# Shaping a helical minibinder against an Asp23/Gls24 family protein

A lone phenylalanine sits in the N-terminal loop of the target, an Asp23/Gls24 family envelope stress response protein from Lacticaseibacillus. Together with nearby leucines and two helical segments, it forms the surface addressed by an 89-residue minibinder.

Target sequence: MTEHNLHFDDHVLEKIVALTAQEIPGVYRLEGNLITNVADKLRKTPNQTKGVAIDMPDDDHVQVTLDAILHYGQAAQDVFAEVTEAITERVLELTGLTVDKIDMTVKDMLTDAEIAEQENKDRDQTDAKADPKAEKTAPAMA

Starting binder: SEEEEELKELIRMAKRFAEILNRMVAYLRRTKNEKTRSAIRELIEEILKQLQEEFKELEKYRGNDSEEYKEAMEEAQEAIEEAEKAKKS

Predicted starting complex, target first:
Amino acid sequence: MTEHNLHFDDHVLEKIVALTAQEIPGVYRLEGNLITNVADKLRKTPNQTKGVAIDMPDDDHVQVTLDAILHYGQAAQDVFAEVTEAITERVLELTGLTVDKIDMTVKDMLTDAEIAEQENKDRDQTDAKADPKAEKTAPAMA
Amino acid sequence: SEEEEELKELIRMAKRFAEILNRMVAYLRRTKNEKTRSAIRELIEEILKQLQEEFKELEKYRGNDSEEYKEAMEEAQEAIEEAEKAKKS
């Protein structure tokens, strides 16, 4: 018996949600993998959208979980309200689905200086893939 | 029968994908932000691919005279055509 269920893929909803959340000015970026069960964790699925998890309790409703890093000095409750409104509107307009619940975890709040430092580290890692192991021997010189 | 239940599910899903695709195409036409437009084009491509596969499965039932089947085939065909045009704009 072949099952031909063409389920609306969580991947599409994840992309819509991630795109929308990152348009909100108080959101610096989404962070991490939101893995919902042990089997998925053991498979280490690398293609999940960072910081977004989607659950559909039925064919018409969507529940969203977000892990986000915000800009320092933002009122987290105001950012959450903006994110909630934007995601609910965008998902409804693009898919016709109703968002029932949004859970957002603020993983960190970074100042402009911390963001600049973080982005320098990201660029340095991309440019210098051959990390020298010499750092492990440096403390012996003191 | 199991074939009748399978066909009803295929019809339901094809109509759902066609509606979503039409919504995305309409959104793309209203959106001016190029980063957003690029993201929506990628989503359109993914949904279009899935709807085309569903359409091929529905074609196996072409002798069916039910209104639901005819509507699903027409809606899928029209959504596919509009999405193909939108990808090029």

Initially, binder helix 1 runs from target Leu6 and Phe8 to Arg90, Glu93 and Leu94, while helix 2 lies against target Val12, Lys15 and Ile16. All structures and outcomes here are computed, and none is confirmed by experiment. Each variant is built on, and compared with, the best design so far, called the reference.

## 1. M13R/L43Q

Binding-wise, the M13R/L43Q variant is predicted to be severely impaired. In the reference, binder Met13 rests on target Leu6, and binder Leu43 on target Val12, Lys15 and Ile16. The variant yields no reliable complex. Both mutations bring polar groups to largely hydrophobic surfaces, a plausible cost, but their effects cannot be separated.

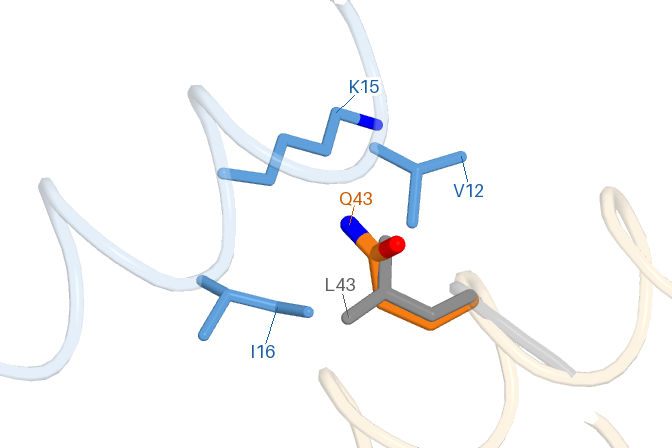
L43Q laid onto the reference pose near target Val12, Lys15 and Ile16, with the old side chain gray, the new one orange and target residues blue. The close-ups each come from a single predicted structure, whose polar contacts are dashed; the discussion ignores those that don't recur across predictions.

## 2. E42W

The E42W variant is expected to lose much of its affinity for the target. Binder Glu42, on helix 2, only grazes target Lys15, yet with tryptophan the binder cannot be placed with confidence. Lost charge complementarity or added bulk may matter, although so light a contact hardly explains the result.

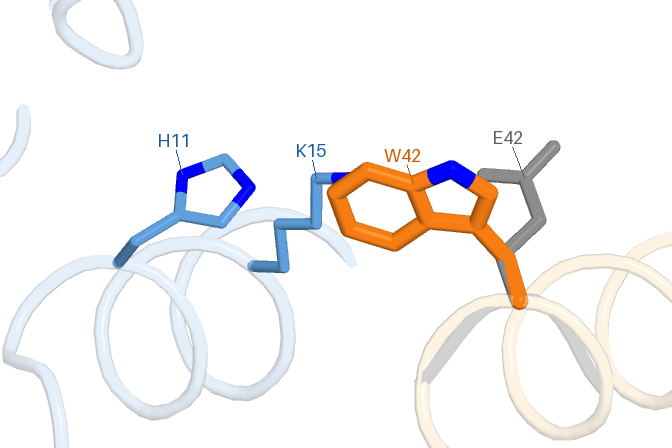
E42W laid onto the reference pose beside target His11 and Lys15.

## 3. R23Q

In the model, R23Q seems to diminish affinity sharply. Binder Arg23 lies across target Leu94, Thr95 and Gly96, at the end of a target helix, and the glutamine variant finds no dependable binding mode. Arginine's reach and positive charge may both suit this spot, since a helix's C-terminal end exposes backbone carbonyls.

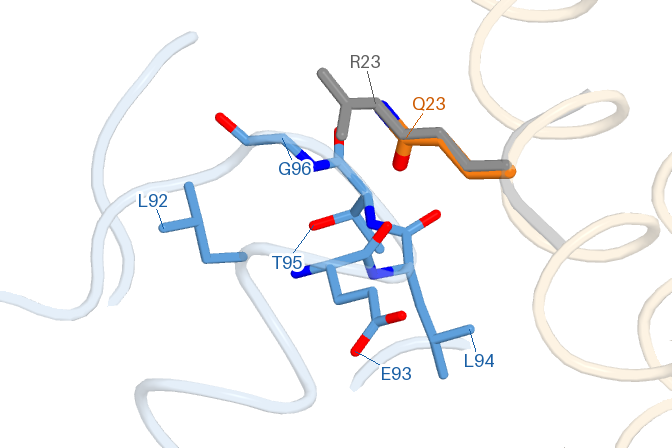
R23Q laid onto the reference pose near target Glu93, Leu94, Thr95 and Gly96.

## 4. K35D/T36M

For the binder in complex with the target, K35D/T36M is computed to be an affinity-enhancing change. On binder helix 2, Lys35 has no stable partner, whereas Asp35 touches target Leu19. Binder Thr36 hydrogen-bonds to target Glu23, and Met36 exchanges that bond for packing on target Ile16, Leu19 and Arg90.

Elsewhere, binder Arg16 gains a salt bridge to target Asp60 and binder Met24 settles on target Leu94, while binder Phe17 leaves target Phe8 and binder Glu46 loses its bond to target His11. Better hydrophobic coverage is a reasonable explanation, but neither mutation can be credited alone. The variant becomes the reference.

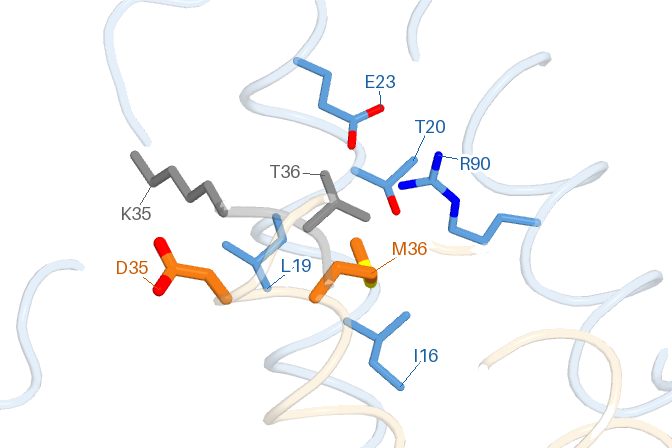
K35D and T36M with target Ile16, Leu19, Glu23 and Arg90.

## 5. M24Q

Binding-wise, the M24Q variant is predicted to be improved. Binder Met24, on helix 1, contacts target Phe8 and Leu94. Glutamine gives up Phe8 but still lies against Leu94 and adds a hydrogen bond to its backbone. Satisfying a backbone group at the helix end apparently outweighs the lost packing, which includes that of binder Arg23 on target Thr95. M24Q is carried forward.

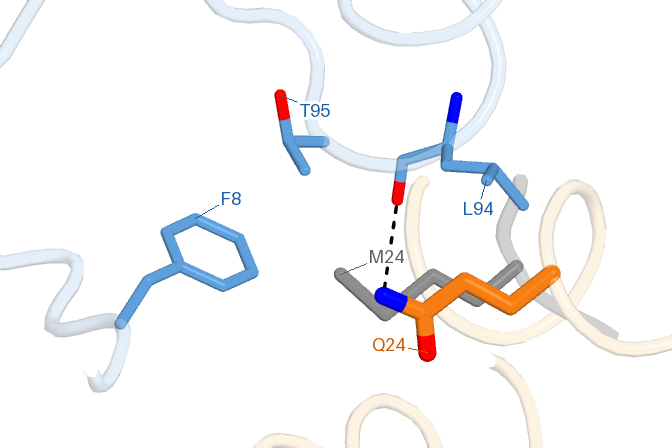
M24Q beside target Phe8, Leu94 and Thr95.

## 6. M13S/M36Y

The M13S/M36Y variant is expected to lose affinity heavily. In the reference, binder Met13 now meets target His4 and Asn5, and binder Met36 covers target Ile16, Leu19 and Arg90. No credible complex emerges after the mutations. Serine may be too short to reach the loop, or tyrosine too rigid for the space methionine fills.

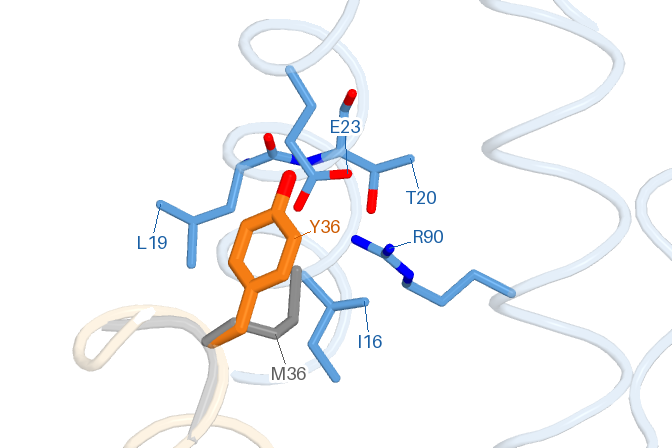
M36Y laid onto the reference pose near target Ile16, Leu19 and Arg90.

## 7. Q50S

Q50S seems to diminish the modelled affinity. Binder Gln50, on helix 2, hydrogen-bonds to the backbone of target His7, while Ser50 makes no lasting contact. Serine can also form hydrogen bonds, so the likely shortcoming is length: its hydroxyl cannot span the gap to the loop.

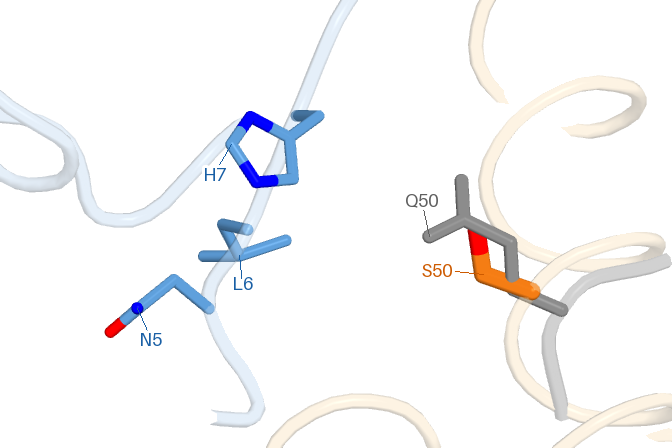
Q50S beside target Asn5, Leu6 and His7.

## 8. R23Y/A39L

In the predicted complex, R23Y/A39L is a strongly affinity-reducing change. Binder Arg23 bonds to the backbone of target Glu93 in the reference. Tyr23 hydrogen-bonds to Glu93 without that backbone link, and lies against it and target Leu94. Binder Ala39 touches target Ile16, and Leu39 extends to target Val12 and Lys15 as well.

However, binder Glu9, Ile20 and Met36 lose their packing on target His4, Leu6 and Arg90, respectively. The larger groups may shift the binder's seating, and either mutation could be responsible.

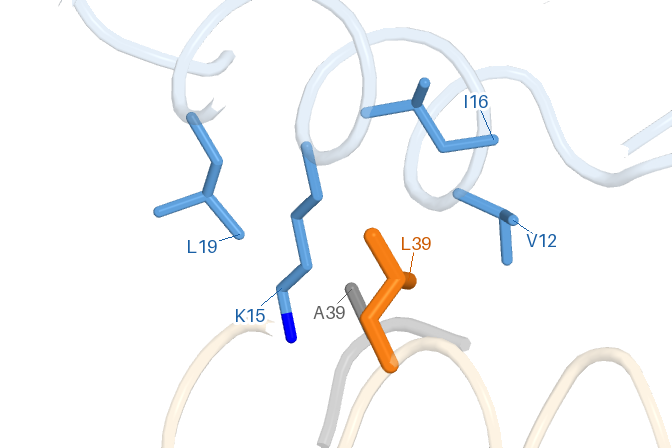
A39L against target Val12, Lys15, Ile16 and Leu19.

## 9. L43V

Binding-wise, the L43V variant is predicted to be greatly impaired. Binder Leu43 now nestles among target Phe8, Val12 and Leu94, and with valine the model settles on no trustworthy arrangement. Hydrophobicity alone is evidently insufficient. Valine is shorter and less favorable in a helix, and probably leaves the pocket underfilled.

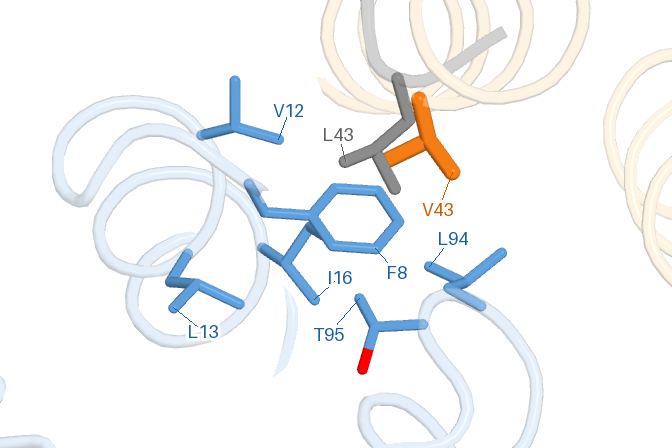
L43V among target Phe8, Val12, Ile16 and Leu94.

## 10. M36K

The M36K variant is expected to suffer a large loss of affinity. Lysine resembles methionine in length and flexibility, but the variant has no well-defined bound position. Binder Met36 lies on target Ile16, Leu19 and Arg90, so lysine would presumably bring a positive charge against both hydrophobic groups and another positive charge.

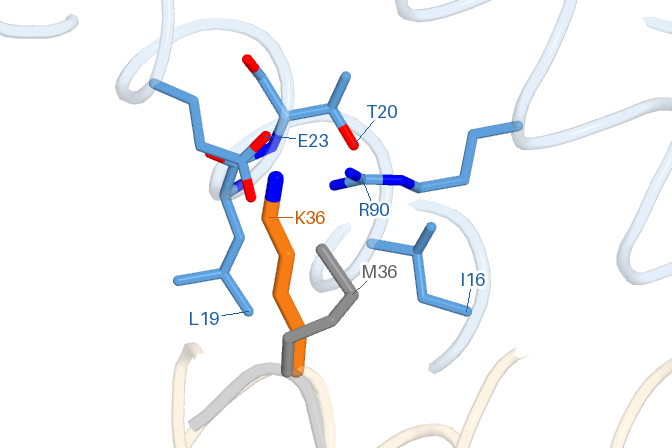
M36K laid onto the reference pose near target Ile16, Leu19 and Arg90.

## 11. R16K/M36T

R16K/M36T seems to cut predicted affinity steeply. Binder Arg16 only brushes target Leu6, Asp60, Thr95 and Gly96, and lysine preserves its charge. Threonine at binder position 36 would withdraw methionine's reach toward target Ile16, Leu19 and Arg90. That is the likelier cause, but the starting design accommodates Thr36, and this paired variant gives no reliable complex to inspect.

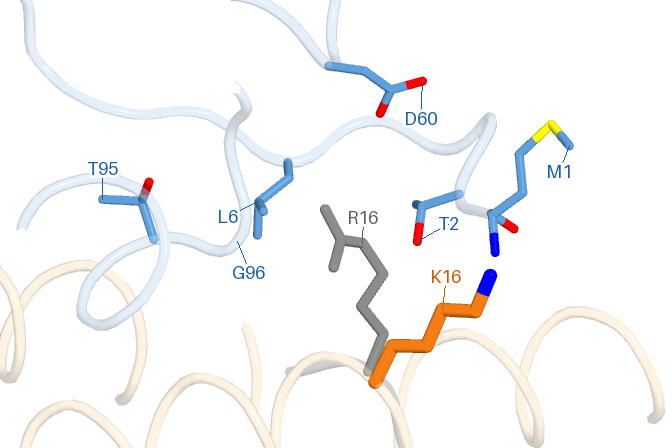
R16K laid onto the reference pose near target Leu6, Asp60, Thr95 and Gly96.

## 12. I47S

For the binder in complex with the target, I47S is computed to be an affinity-enhancing change. Binder Ile47, on helix 2, contacts target Phe8, whereas Ser47 contacts target Leu6. Binder Phe17 gains packing on target His4 and Asn5, and binder Arg23 on target Glu93. In exchange, binder Tyr27, Met36 and Ala39 stop packing on target Glu93, Arg90 and Ile16, respectively.

The smaller side chain may let the target's N-terminal loop settle more closely against the binder. This variant becomes the reference.

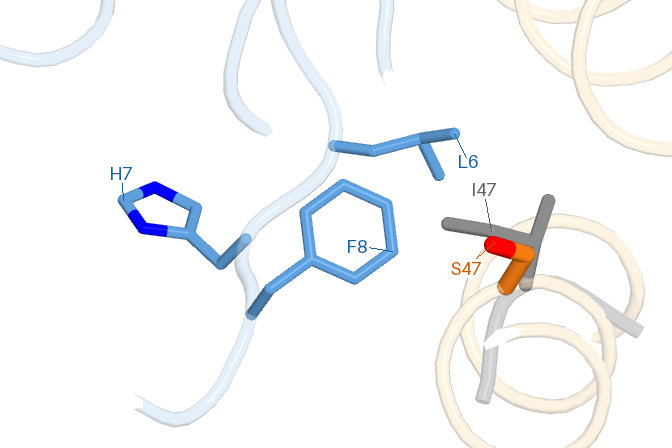
I47S beside target Leu6, His7 and Phe8.

## 13. L43Y

Binding-wise, the L43Y variant is predicted to be badly impaired. Binder Leu43 is now surrounded by target Phe8, Val12, Ile16, Leu94 and Thr95. Tyrosine keeps most of these partners, trades Leu94 for target Leu13 and bonds to the Leu13 backbone. Meanwhile, binder Ile40 comes off target Ile16, and binder Gln50 stops packing on target His7. Taken with L43V, this suggests a pocket that selects for leucine's size and shape, where a new hydrogen bond cannot offset a poor fit.

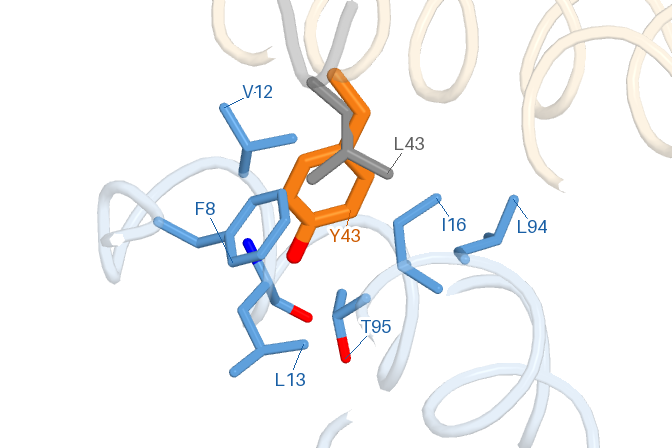
L43Y among target Phe8, Val12, Leu13, Ile16 and Leu94.

## 14. F17Y/L43E

The F17Y/L43E variant is expected to lose a great deal of affinity. Binder Phe17 lies along target His4, Asn5 and Leu6, and tyrosine adds a hydroxyl there. Glutamate at binder position 43 would bury a charge in the hydrophobic pocket around target Phe8. No convincing complex forms. The charge is the obvious suspect, although F17Y is not tested alone.

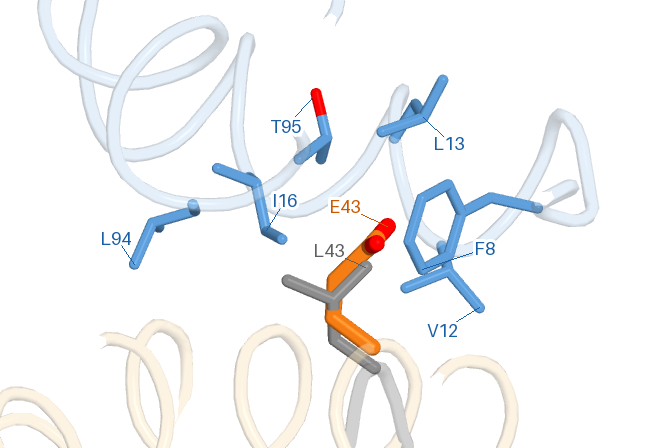
L43E laid onto the reference pose among target Phe8, Val12, Ile16 and Leu94.

## 15. Q24M

Q24M seems to diminish computed affinity greatly. This reversal restores the packing of binder Met24 on target Phe8 but removes glutamine's hydrogen bond to the backbone of target Leu94. Binder Arg23 also stops packing on target Glu93. Glutamine is thus preferred with either isoleucine or serine at binder position 47, which supports a role for the backbone bond.

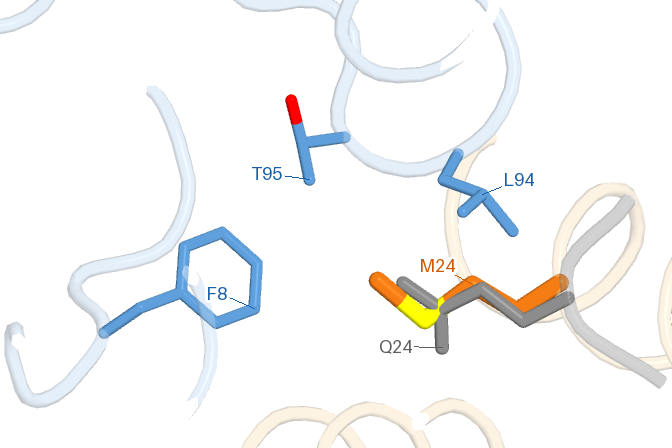
Q24M beside target Phe8, Leu94 and Thr95.

## 16. Q24E/E46D

In the modelled complex, Q24E/E46D is a strongly affinity-reducing change. Binder Glu24 only skims target Phe8 and Leu94. Unlike glutamine, a charged glutamate cannot donate a hydrogen bond to a backbone carbonyl.

Binder Glu46 packs on target Phe8 and Asp9 and bonds to the Asp9 backbone, despite their like charges. The shorter Asp46 loses these contacts while staying near the negative charge. Binder Arg23 also loses its bond to the target Glu93 backbone. Either mutation could account for the decline.

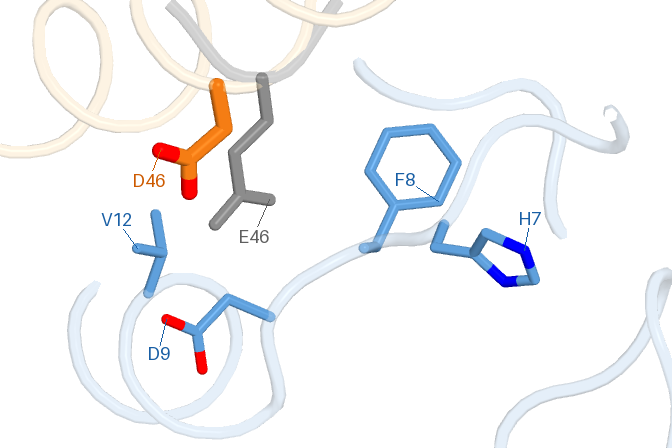
E46D near target His7, Phe8, Asp9 and Val12.

## 17. I20W

Binding-wise, the I20W variant is predicted to be much impaired. Binder Ile20, on helix 1, bridges target Leu6 and Thr95. Tryptophan keeps Thr95 but exchanges Leu6 for target Gly96. Binder Met13 and Phe17 both lose target His4, and Phe17 also loses target Asn5, suggesting that the bulky ring displaces the N-terminal loop.

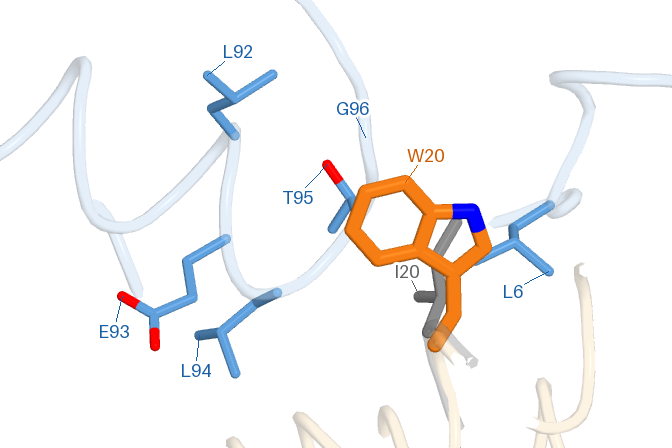
I20W near target Leu6, Thr95 and Gly96.

## 18. R16Q/I40T

The R16Q/I40T variant is expected to keep roughly the affinity of the reference. Binder Arg16 sits at the fringe of target Asn5 and Gly96, and Gln16 forms a hydrogen bond to Asn5. Binder Ile40 rests on target Ile16, which Thr40 scarcely reaches, although binder Ala39 regains contact there. The mutations may each be mild or may cancel. The reference is retained.

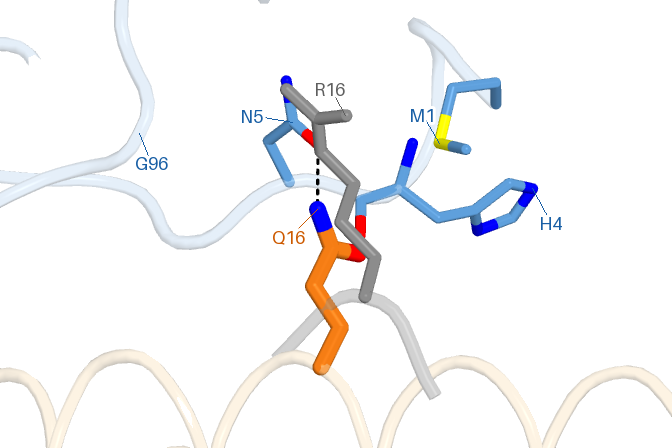
R16Q near target His4, Asn5 and Gly96.

## 19. E54R

E54R seems to leave predicted affinity essentially intact. Binder Glu54, on helix 2, has only a glancing contact with target Thr2, and Arg54 has no consistent partner. Binder Phe17 slips off target His4 at little apparent cost. Tolerance of a charge reversal fits a position at the edge of the interface, and the mutation is not adopted.

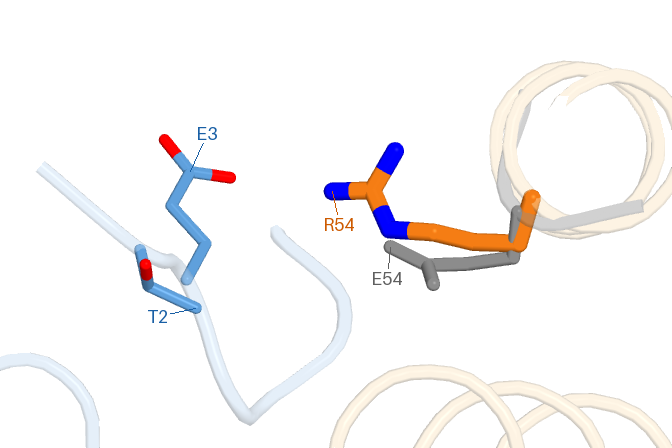
E54R near target Thr2 and Glu3.

## The resulting design

The best design is variant 12, which carries M24Q/K35D/T36M/I47S. Its interface is modelled with confidence, and it is predicted to bind far better than the starting design.

Final binder: SEEEEELKELIRMAKRFAEILNRQVAYLRRTKNEDMRSAIRELIEESLKQLQEEFKELEKYRGNDSEEYKEAMEEAQEAIEEAEKAKKS

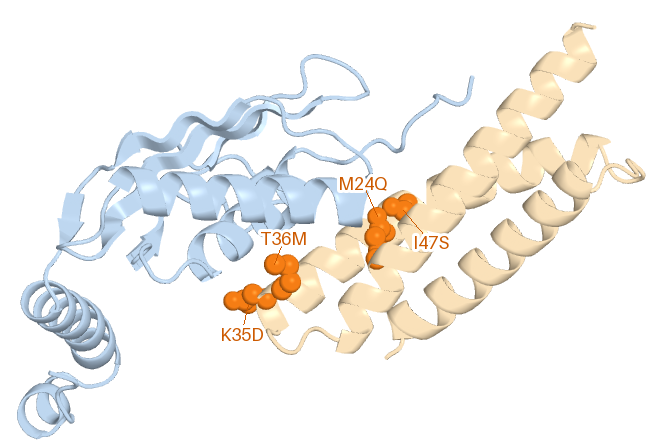
The final complex, with the target pale blue, the binder pale orange and side chains that differ from the start shown as orange spheres.

## What this target wants from a binder

The predictions favor a closely fitted hydrophobic center. Binder position 43 calls for leucine in the pocket formed by target Phe8, Val12, Ile16, Leu94 and Thr95. Binder Ile20 bridges target Leu6 and Thr95, and Met36, introduced together with Asp35, covers target Leu19. Along the target's N-terminal loop, binder Met13 and Phe17 supply packing, and position 47 does better with a small serine than with isoleucine.

Around this center, the predictions favor polar side chains long enough to reach the target's backbone: binder Arg23 to target Glu93, Gln24 to Leu94, Gln50 to His7 and, less certainly, Glu46 to Asp9. Binder Glu42 forms a salt bridge with target Lys15 in the final model. Binder Tyr27 and Arg30 engage target Arg90 and Glu93, though neither is tested by mutation.

The computed results argue against aromatic bulk at binder positions 20, 42 and 43, valine at 43, lysine at 36, methionine at 24 and shorter side chains at 23 and 50. Position 54, and positions 16 and 40 when changed together, appear more forgiving.